Q: The target is a PRC-barrel domain containing protein from Streptomyces: MADDLWSYSPTCGHRSGMDLAGWSVMATDGFVGRVDEHSEEAGDAHLVLDAGAWIFGRLLIPASAVVRCEPEERTIRLGLSRGQVEDAPQHLTETDRADRQYREDVAAYFVAAARARRSAAS

The starting nanobody, numbered sequentially along its chain, is: QVQLQESGGGLVQAGGSLRLSCAASGNIDDINNMGWYRQAPGKEREFVAAIFGTGYTLYADSVKGRFTISRDNAKNTVYLQMNSLKPEDTAVYYCASGSKEYWGQGTQVTVSS

Backbone model:
């Protein structure tokens, strides 16, 4: 299985040990929320996005969705539109976030989104 | 450009059941996630349940085990099966898209004790 969904791209500018909490998160077409929590654990790197009141709950964003970290602006840029972000499966609590089915659905969603982006770019 | 229409509300005795429907029409290709909110008099609108394009479902703790959200893709309709209803479930129930850009007009659910 070669798909490295839960790892930061080597070109996005993420460095081990960065504290991303509270950073702004930008989709391709605008602001979508702030980093609530994050992890760089091997094989499980991700952001938890607090999108405020415009979506149902919080989002688990695999690290591979990050296209750029901008430390001076304290901003994370995603390779997704706002619509794609809101289409991802959401969770309300830490227990919900840890649920295996939820994580499988998140993984499937972002794998499909990455394929669609690569196909459109060709 | 998207319209959401709720139905199925009404008056029911405590312990009873209702099934709400939310039919979506218009340019629905952009609508993959749907949810239900409710608002009781004098309270803020609160999340109830959501269903995502992947099939994943999410529930507020206050309704887990009693409410079930489901979708019929052929009819572009999302359902909320509400069982073991309590007077505290009395509210106007609203269907919404995942972005909360599109909302239905609401359907009243009243649970008498």
């Amino acid at each position: 299985m070669a798909d490295d969904l839960w790892s930061y791209s080597p070109t996005c500018g993420h460095r081990s040990g960065m504290d991303l909490a509270g950073w702004s998160v930008m989709a391709t077409d605008g602001f979508v929320g702030r980093v609530d929590e994050h992890s760089e654990e091997a094989g499980d790197a991700h952001l938890v996005l607090d999108a405020g009141a415009w979506i149902f709950g919080r989002l688990l964003i695999p690290a591979s969705a990050v296209v750029r970290c901008e430390p001076e602006e304290r901003t994370i840029r995603l390779g997704l539109s706002r619509g794609q972000v809101e289409d991802a499966p959401q969770h309300l609590t830490e227990t919900d976030r840890a649920d295996r089915q939820y994580r499988e659905d998140v993984a499937a969603y972002f794998v499909a989104a990455a394929r669609a982006r690569r196909s459109a770019a060709s | 450009q998207v319209q959401l229409q709720e139905s199925g509300g009404g008056l029911v005795q405590a312990g009873g059941s209702l099934r709400l429907s939310c039919a979506a029409s218009g340019n629905i290709d952009d609508i993959n996630n749907m949810g239900w909110y409710r608002q009781a008099p004098g309270k803020e609108r609160e999340f109830v349940a959501a269903i995502f394009g992947t099939g994943y479902t999410l529930y507020a703790d206050s309704v887990k085990g009693r409410f079930t959200i489901s979708r019929d893709n052929a009819k572009n309709t999302v359902y909320l099966q509400m069982n073991s209803l309590k007077p505290e479930d009395t509210a106007v129930y609203y269907c919404a898209s995942g972005s909360k850009e599109y909302w239905g007009q609401g359907t009243q659910v009243t649970v008498s004790s």

A: All structures and verdicts on binding here come from computation, not experiment.

Q: Is the binder's Ala50→Leu mutant predicted to gain or lose affinity relative to the starting design?

A: It is predicted to lose affinity. Ala50, in CDR2, has no steady contact with the target, and with leucine the complex cannot be modelled confidently. The larger side chain may lack room, though the contacts don't establish that.

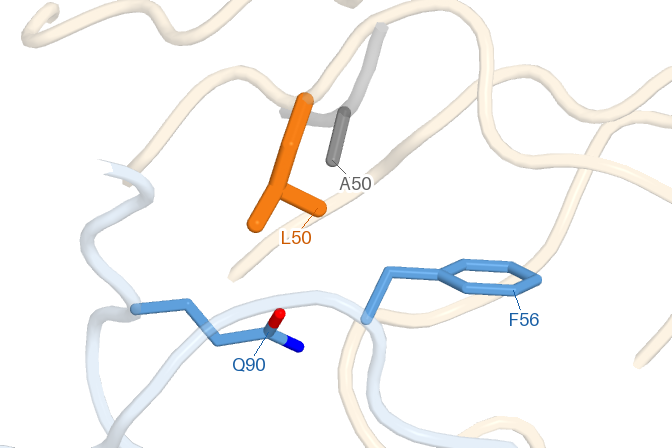
Ala50→Leu near target Phe56 and Gln90, with the old side chain gray, the new one orange and target residues blue. These views use one predicted model apiece and draw its polar contacts as dashes; some don't hold up in repeat predictions, and the text doesn't count them.

Q: Would Gly53→Arg with Thr57→Leu be a predicted gain or loss for binding?

A: A large predicted gain, and this mutant becomes the incumbent. Neither CDR2 position holds a steady contact beforehand. Arg53 now forms a salt bridge with target Asp87, while Leu57 still makes no lasting contact. The binder's Asn33 picks up target Phe56, and its Tyr56 hydrogen-bonds to the backbone of target Gln90, although its Asn32 loses its hold on Asp87 and its Thr54 leaves Pro89. Pairing opposite charges is a plausible explanation, but the two mutations arrive together and neither can take sole credit.

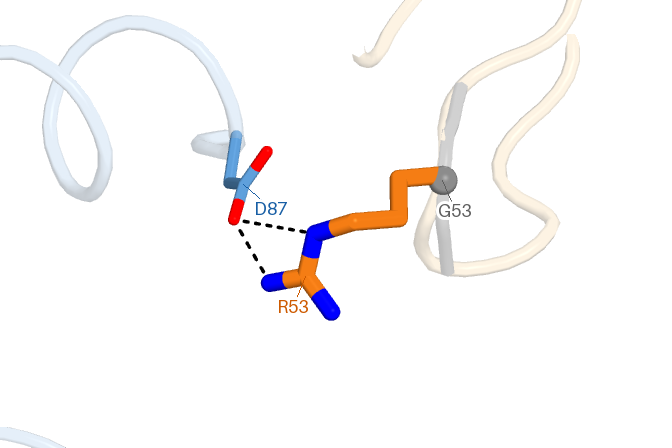
Gly53→Arg beside target Asp87, with the old binder laid onto the new pose.

Q: In modelled binding, is Leu58→Glu an improvement or a regression?

A: A large regression. The incumbent's Leu58, in CDR2, rests against target Gln90 and Leu92, whereas the glutamate mutant has no reliable placement. A charged group is probably a poor substitute in this leucine-to-leucine contact.

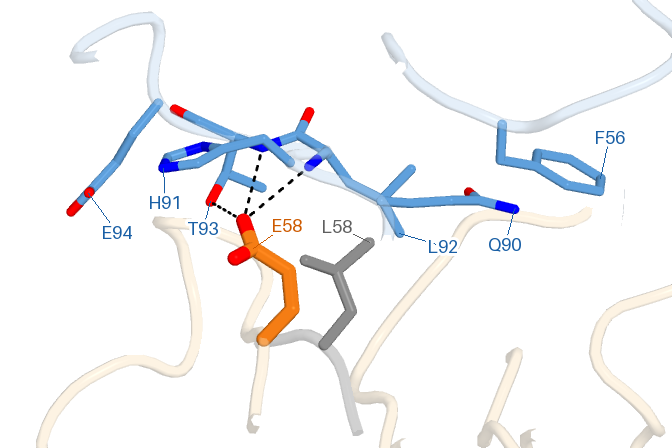
Leu58→Glu with target Phe56 and the stretch from Gln90 to Glu94.

Q: What would you expect Ala50→Met to do to binding strength?

A: Probably weaken it greatly. In the incumbent, Ala50 lies against target Phe56, and methionine leaves the binding mode uncertain. Leucine and methionine are both hydrophobic and both larger than alanine, which suggests that space is the constraint.

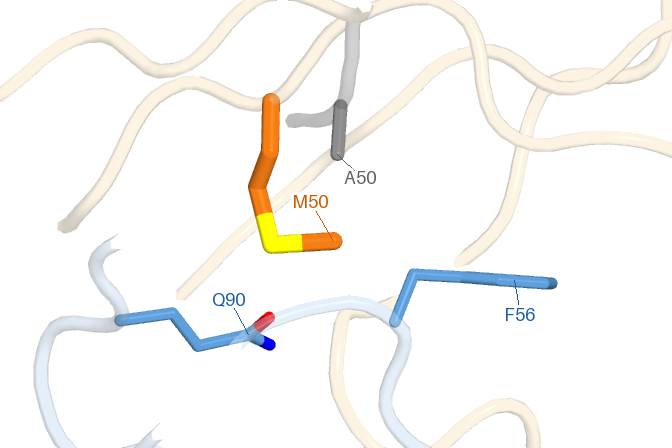
Ala50→Met near target Phe56 and Gln90.

Q: Does Asn32→Arg bring stronger predicted binding than the incumbent's?

A: Yes, predicted binding strengthens, and this is the new incumbent. Asn32, in CDR1, only brushes target Glu86 and Asp87. Arginine forms a salt bridge with Asp87, hydrogen-bonds to the backbone of Gly83 and lies along Gly83 and Glu86. Its length and positive charge appear well suited to this acidic helix.

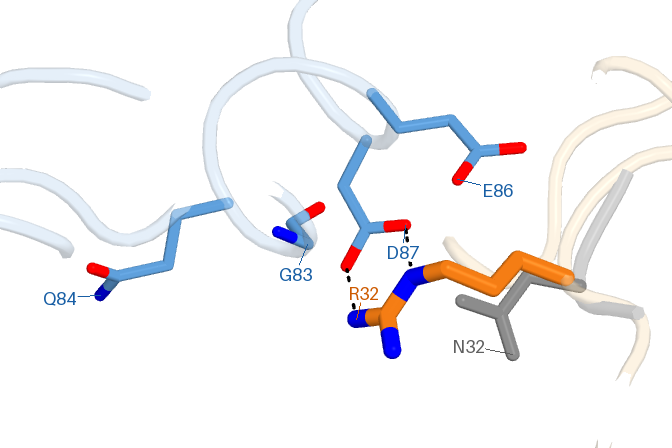
Asn32→Arg with target Gly83, Gln84, Glu86 and Asp87.

Q: Does the Lys100→Leu mutant gain or lose predicted affinity?

A: Neither, so the incumbent keeps lysine. Lys100, in CDR3, touches target Ala53 and hydrogen-bonds to the backbone of Ala53 and Ile55. Leucine gives up those bonds but nestles against Ala53, Trp54 and Phe56, while the backbone of binder Ser99 gains a hydrogen bond to target Glu86. The new contacts seem to offset the lost ones.

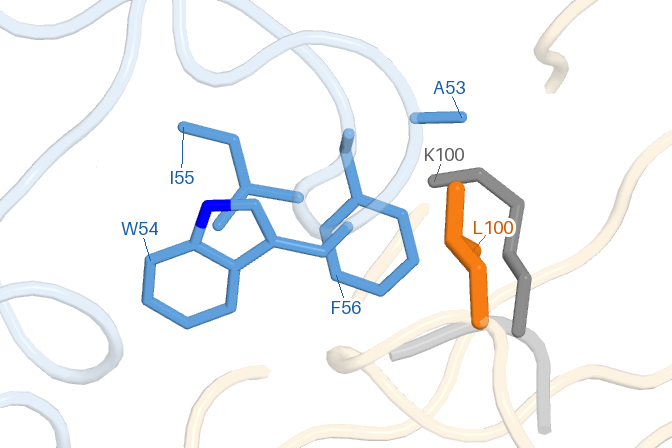
Lys100→Leu beside the target loop from Ala53 to Phe56.

Q: Would Arg32→Pro be a gain or a loss in predicted binding?

A: A large loss. Proline still touches target Glu86, but the salt bridge to Asp87 and the contacts with Gly83 disappear. It has neither arginine's reach nor its charge, and it may also constrain CDR1. A new backbone hydrogen bond between binder Ser99 and target Trp54 does not make up the difference.

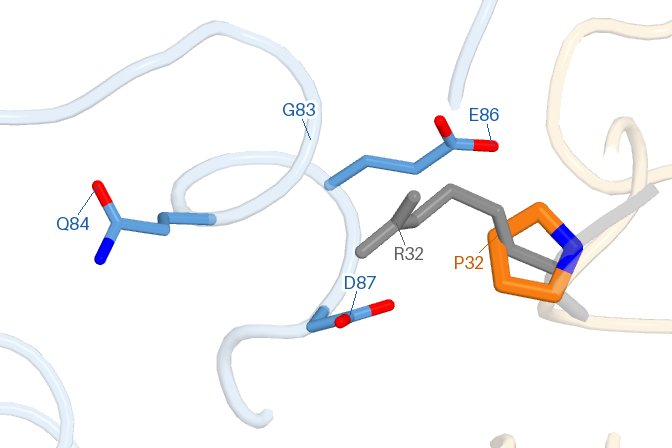
Arg32→Pro with target Gly83, Gln84, Glu86 and Asp87.

Q: Is Tyr56→Asn with Ser99→Gly a predicted improvement or regression?

A: A large regression. Tyr56, in CDR2, lies against target Pro89, Gln90 and Asp105 and hydrogen-bonds to the Gln90 backbone; asparagine merely grazes Pro89. In CDR3, Gly99 makes a backbone hydrogen bond to target Glu86 where serine has only faint contacts. Binder Arg32 gains a salt bridge to Glu86, but binder Phe52 and Lys100 lose their contacts with target Phe56 and Ile55, respectively. Losing the aromatic ring is a likely cause, though the glycine may contribute.

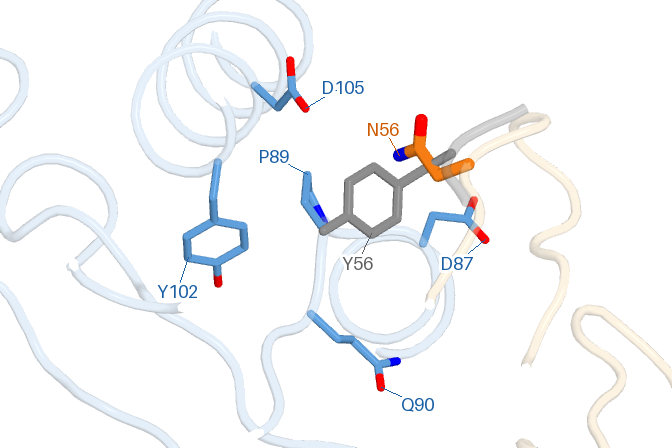
Tyr56→Asn with target Asp87, Pro89, Gln90, Tyr102 and Asp105.

Q: What should Tyr56→Trp with Gly98→Asp do to predicted binding?

A: Probably weaken it sharply. Tryptophan keeps the hydrogen bond to the target's Gln90 backbone and covers Pro89, Tyr102 and Asp105. In CDR3, Gly98 scarcely meets the target, whereas aspartate presses against Phe56 and Glu86, bringing two negative charges together. Binder Arg32 gains a salt bridge to Glu86, but Lys100 loses its bond to target Ile55. Repulsion could explain the result, although tryptophan's own effect remains unknown.

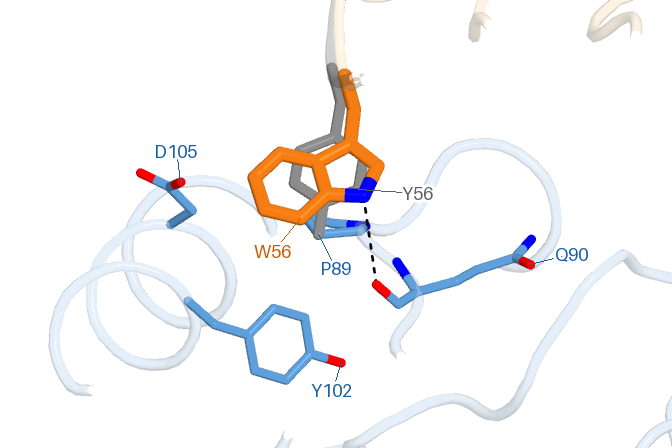
Tyr56→Trp with target Pro89, Gln90, Tyr102 and Asp105.

Q: Does Arg53→Tyr give stronger modelled binding?

A: No, modelled binding is much weaker. The salt bridge to target Asp87 vanishes, and tyrosine finds no stable partner. Binder Arg32 also slips away from target Gly83 and Glu86. This single mutation supports a role for the positive charge at position 53, perhaps including steadying the nearby contacts.

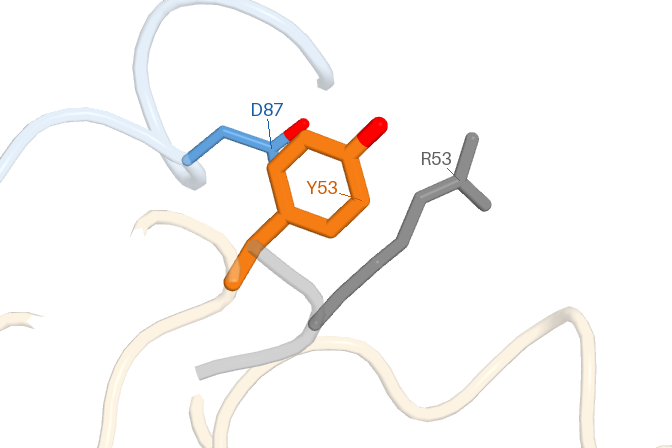
Arg53→Tyr beside target Asp87.

Q: Is the Tyr56→His mutant expected to gain or lose affinity?

A: It is expected to lose affinity. Histidine retains target Pro89 and the hydrogen bond to the Gln90 backbone, but no longer packs against Gln90 or Asp105. The smaller ring seems to do only part of tyrosine's job, and a new contact between binder Leu58 and target His91 does not compensate.

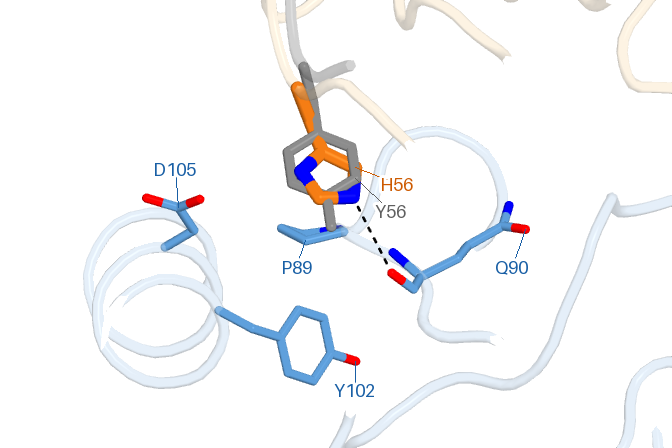
Tyr56→His with target Pro89, Gln90, Tyr102 and Asp105.

Q: Would Leu58→Val with Tyr59→Phe be a predicted gain or loss?

A: A loss. Valine keeps leucine's contact with target Leu92 but not with Gln90. Next door in CDR2, tyrosine and phenylalanine alike only skim Leu92. The shorter reach at position 58 is the visible difference, though the pairing leaves the cause open.

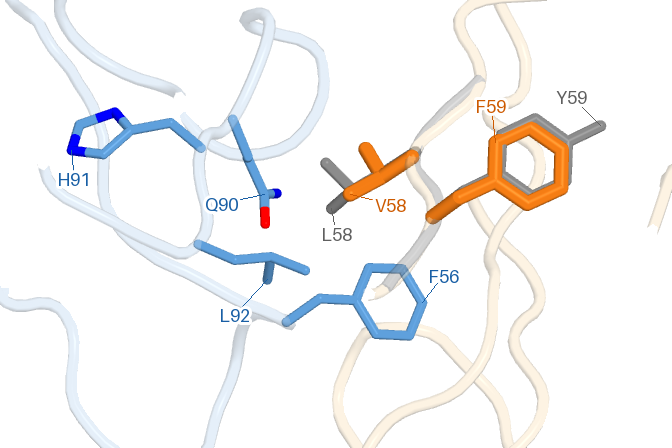
Leu58→Val and Tyr59→Phe with target Phe56, Gln90, His91 and Leu92.

Q: For predicted binding, is Asn33→Tyr with Phe52→Tyr an improvement or a regression?

A: A large regression, with no trustworthy model of the complex. In the incumbent, CDR1's Asn33 touches target Phe56 and hydrogen-bonds to the Glu86 backbone, while CDR2's Phe52 sits against Phe56, Asp87 and Gln90. Both mutations add bulk around the same target ring, so crowding by either is possible.

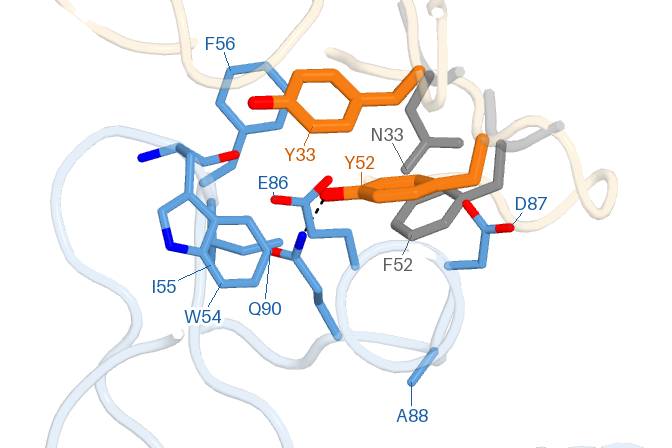
Asn33→Tyr and Phe52→Tyr with target residues including Phe56, Glu86, Asp87 and Gln90.

Q: What do you expect of binding after Tyr56→Gln with Gly98→Ile?

A: Probably a steep weakening, and the binder's position becomes uncertain. Glutamine removes the ring that meets target Pro89, Gln90 and Asp105. Isoleucine adds a branched side chain where glycine lies close to Glu86 and the target's Ala53 to Phe56 loop. Either could be responsible.

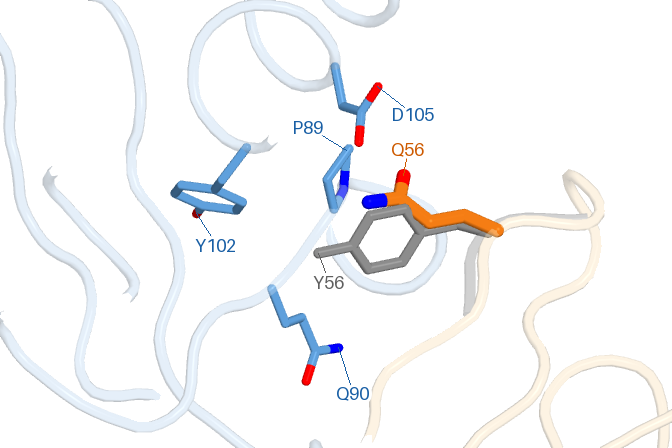
Tyr56→Gln with target Pro89, Gln90, Tyr102 and Asp105, the mutant laid onto the earlier design's pose.

Q: Does Tyr56→Arg strengthen predicted binding?

A: No, it weakens it greatly. Arginine keeps target Pro89 and forms a salt bridge with Asp105, but loses tyrosine's packing and hydrogen bond at Gln90. Binder Leu58 also parts from Gln90, and binder Thr54 from Asp87. Here, a ring that fits the surface appears to matter more than a complementary charge.

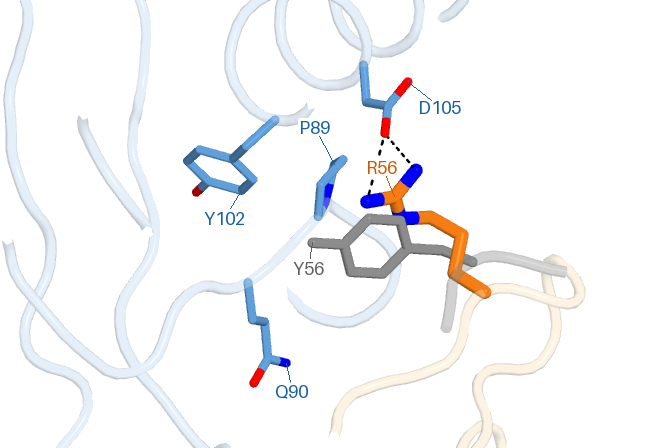
Tyr56→Arg with target Pro89, Gln90, Tyr102 and Asp105.

Q: Does the mutant with Asn33→His and Leu58→Ser gain or lose modelled affinity?

A: It loses modelled affinity. Histidine preserves asparagine's contacts with target Phe56 and the Glu86 backbone and adds Asp87, but serine holds neither Gln90 nor Leu92. The binder shifts, gaining contacts that include a salt bridge from Arg32 to target Glu86, while its Arg32 and Tyr56 lose their hydrogen bonds to the backbone of Gly83 and Gln90. The missing leucine is a plausible cause, though histidine may share in the shift.

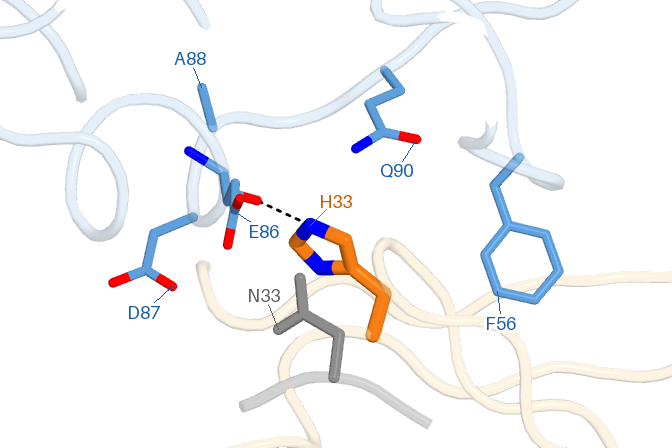
Asn33→His with target Phe56, Glu86, Asp87, Ala88 and Gln90.

Q: Would Arg32→Asp with Leu58→Asn be a gain or a loss for predicted binding?

A: A large loss, and no dependable bound arrangement emerges. Aspartate puts a negative charge where arginine engages target Glu86 and Asp87, and asparagine replaces the hydrophobic partner of target Leu92. Both look unfavorable, but their shares cannot be separated.

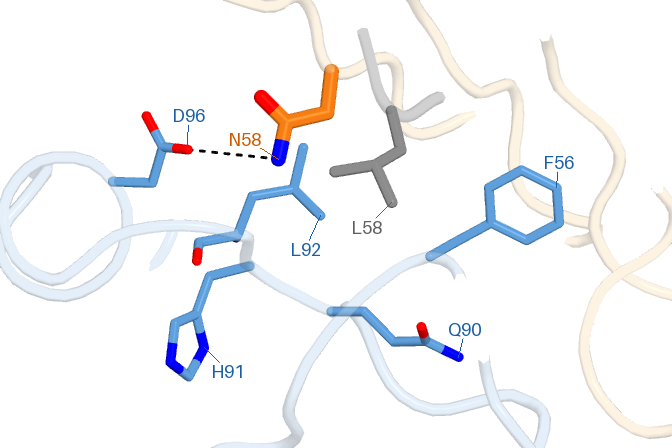
Leu58→Asn with target Phe56, Gln90, His91, Leu92 and Asp96.

Q: Which design is best overall?

A: The one carrying Asn32→Arg, Gly53→Arg and Thr57→Leu. Its interface is modelled with confidence, and it is predicted to bind far better than the starting nanobody.

Its sequence is: QVQLQESGGGLVQAGGSLRLSCAASGNIDDIRNMGWYRQAPGKEREFVAAIFRTGYLLYADSVKGRFTISRDNAKNTVYLQMNSLKPEDTAVYYCASGSKEYWGQGTQVTVSS

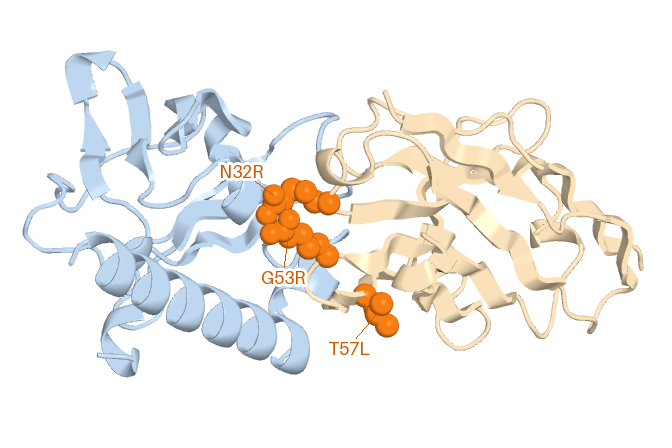
The whole final complex, with the target pale blue, the binder pale orange and the side chains that differ from the start as orange spheres.

Q: What does this target want from a binder?

A: The predictions favor long, positive side chains facing its acidic helix, with binder Arg32 and Arg53 both pairing with target Asp87. Along the following loop, they favor tyrosine at binder position 56, against target Pro89 and Gln90, and leucine at 58, spanning Gln90 and Leu92.

Target Phe56 is surrounded by the binder's Asn33, Ala50, Phe52 and framework residues Tyr37 and Phe47, and the small alanine is preferred at 50. Binder position 100 accepts either lysine's hydrogen bonds or leucine's packing. Framework Lys64 forms a salt bridge with target Asp96, though its importance is untested.

The predictions discourage extra bulk at binder position 50, shorter or polar residues at 58, and trading the ring at 56 for a smaller one or a charge. Less certainly, since the evidence comes from paired mutations, they also argue against tyrosines at 33 and 52 together, larger residues at 98, and negative charge near target Glu86 and Asp87.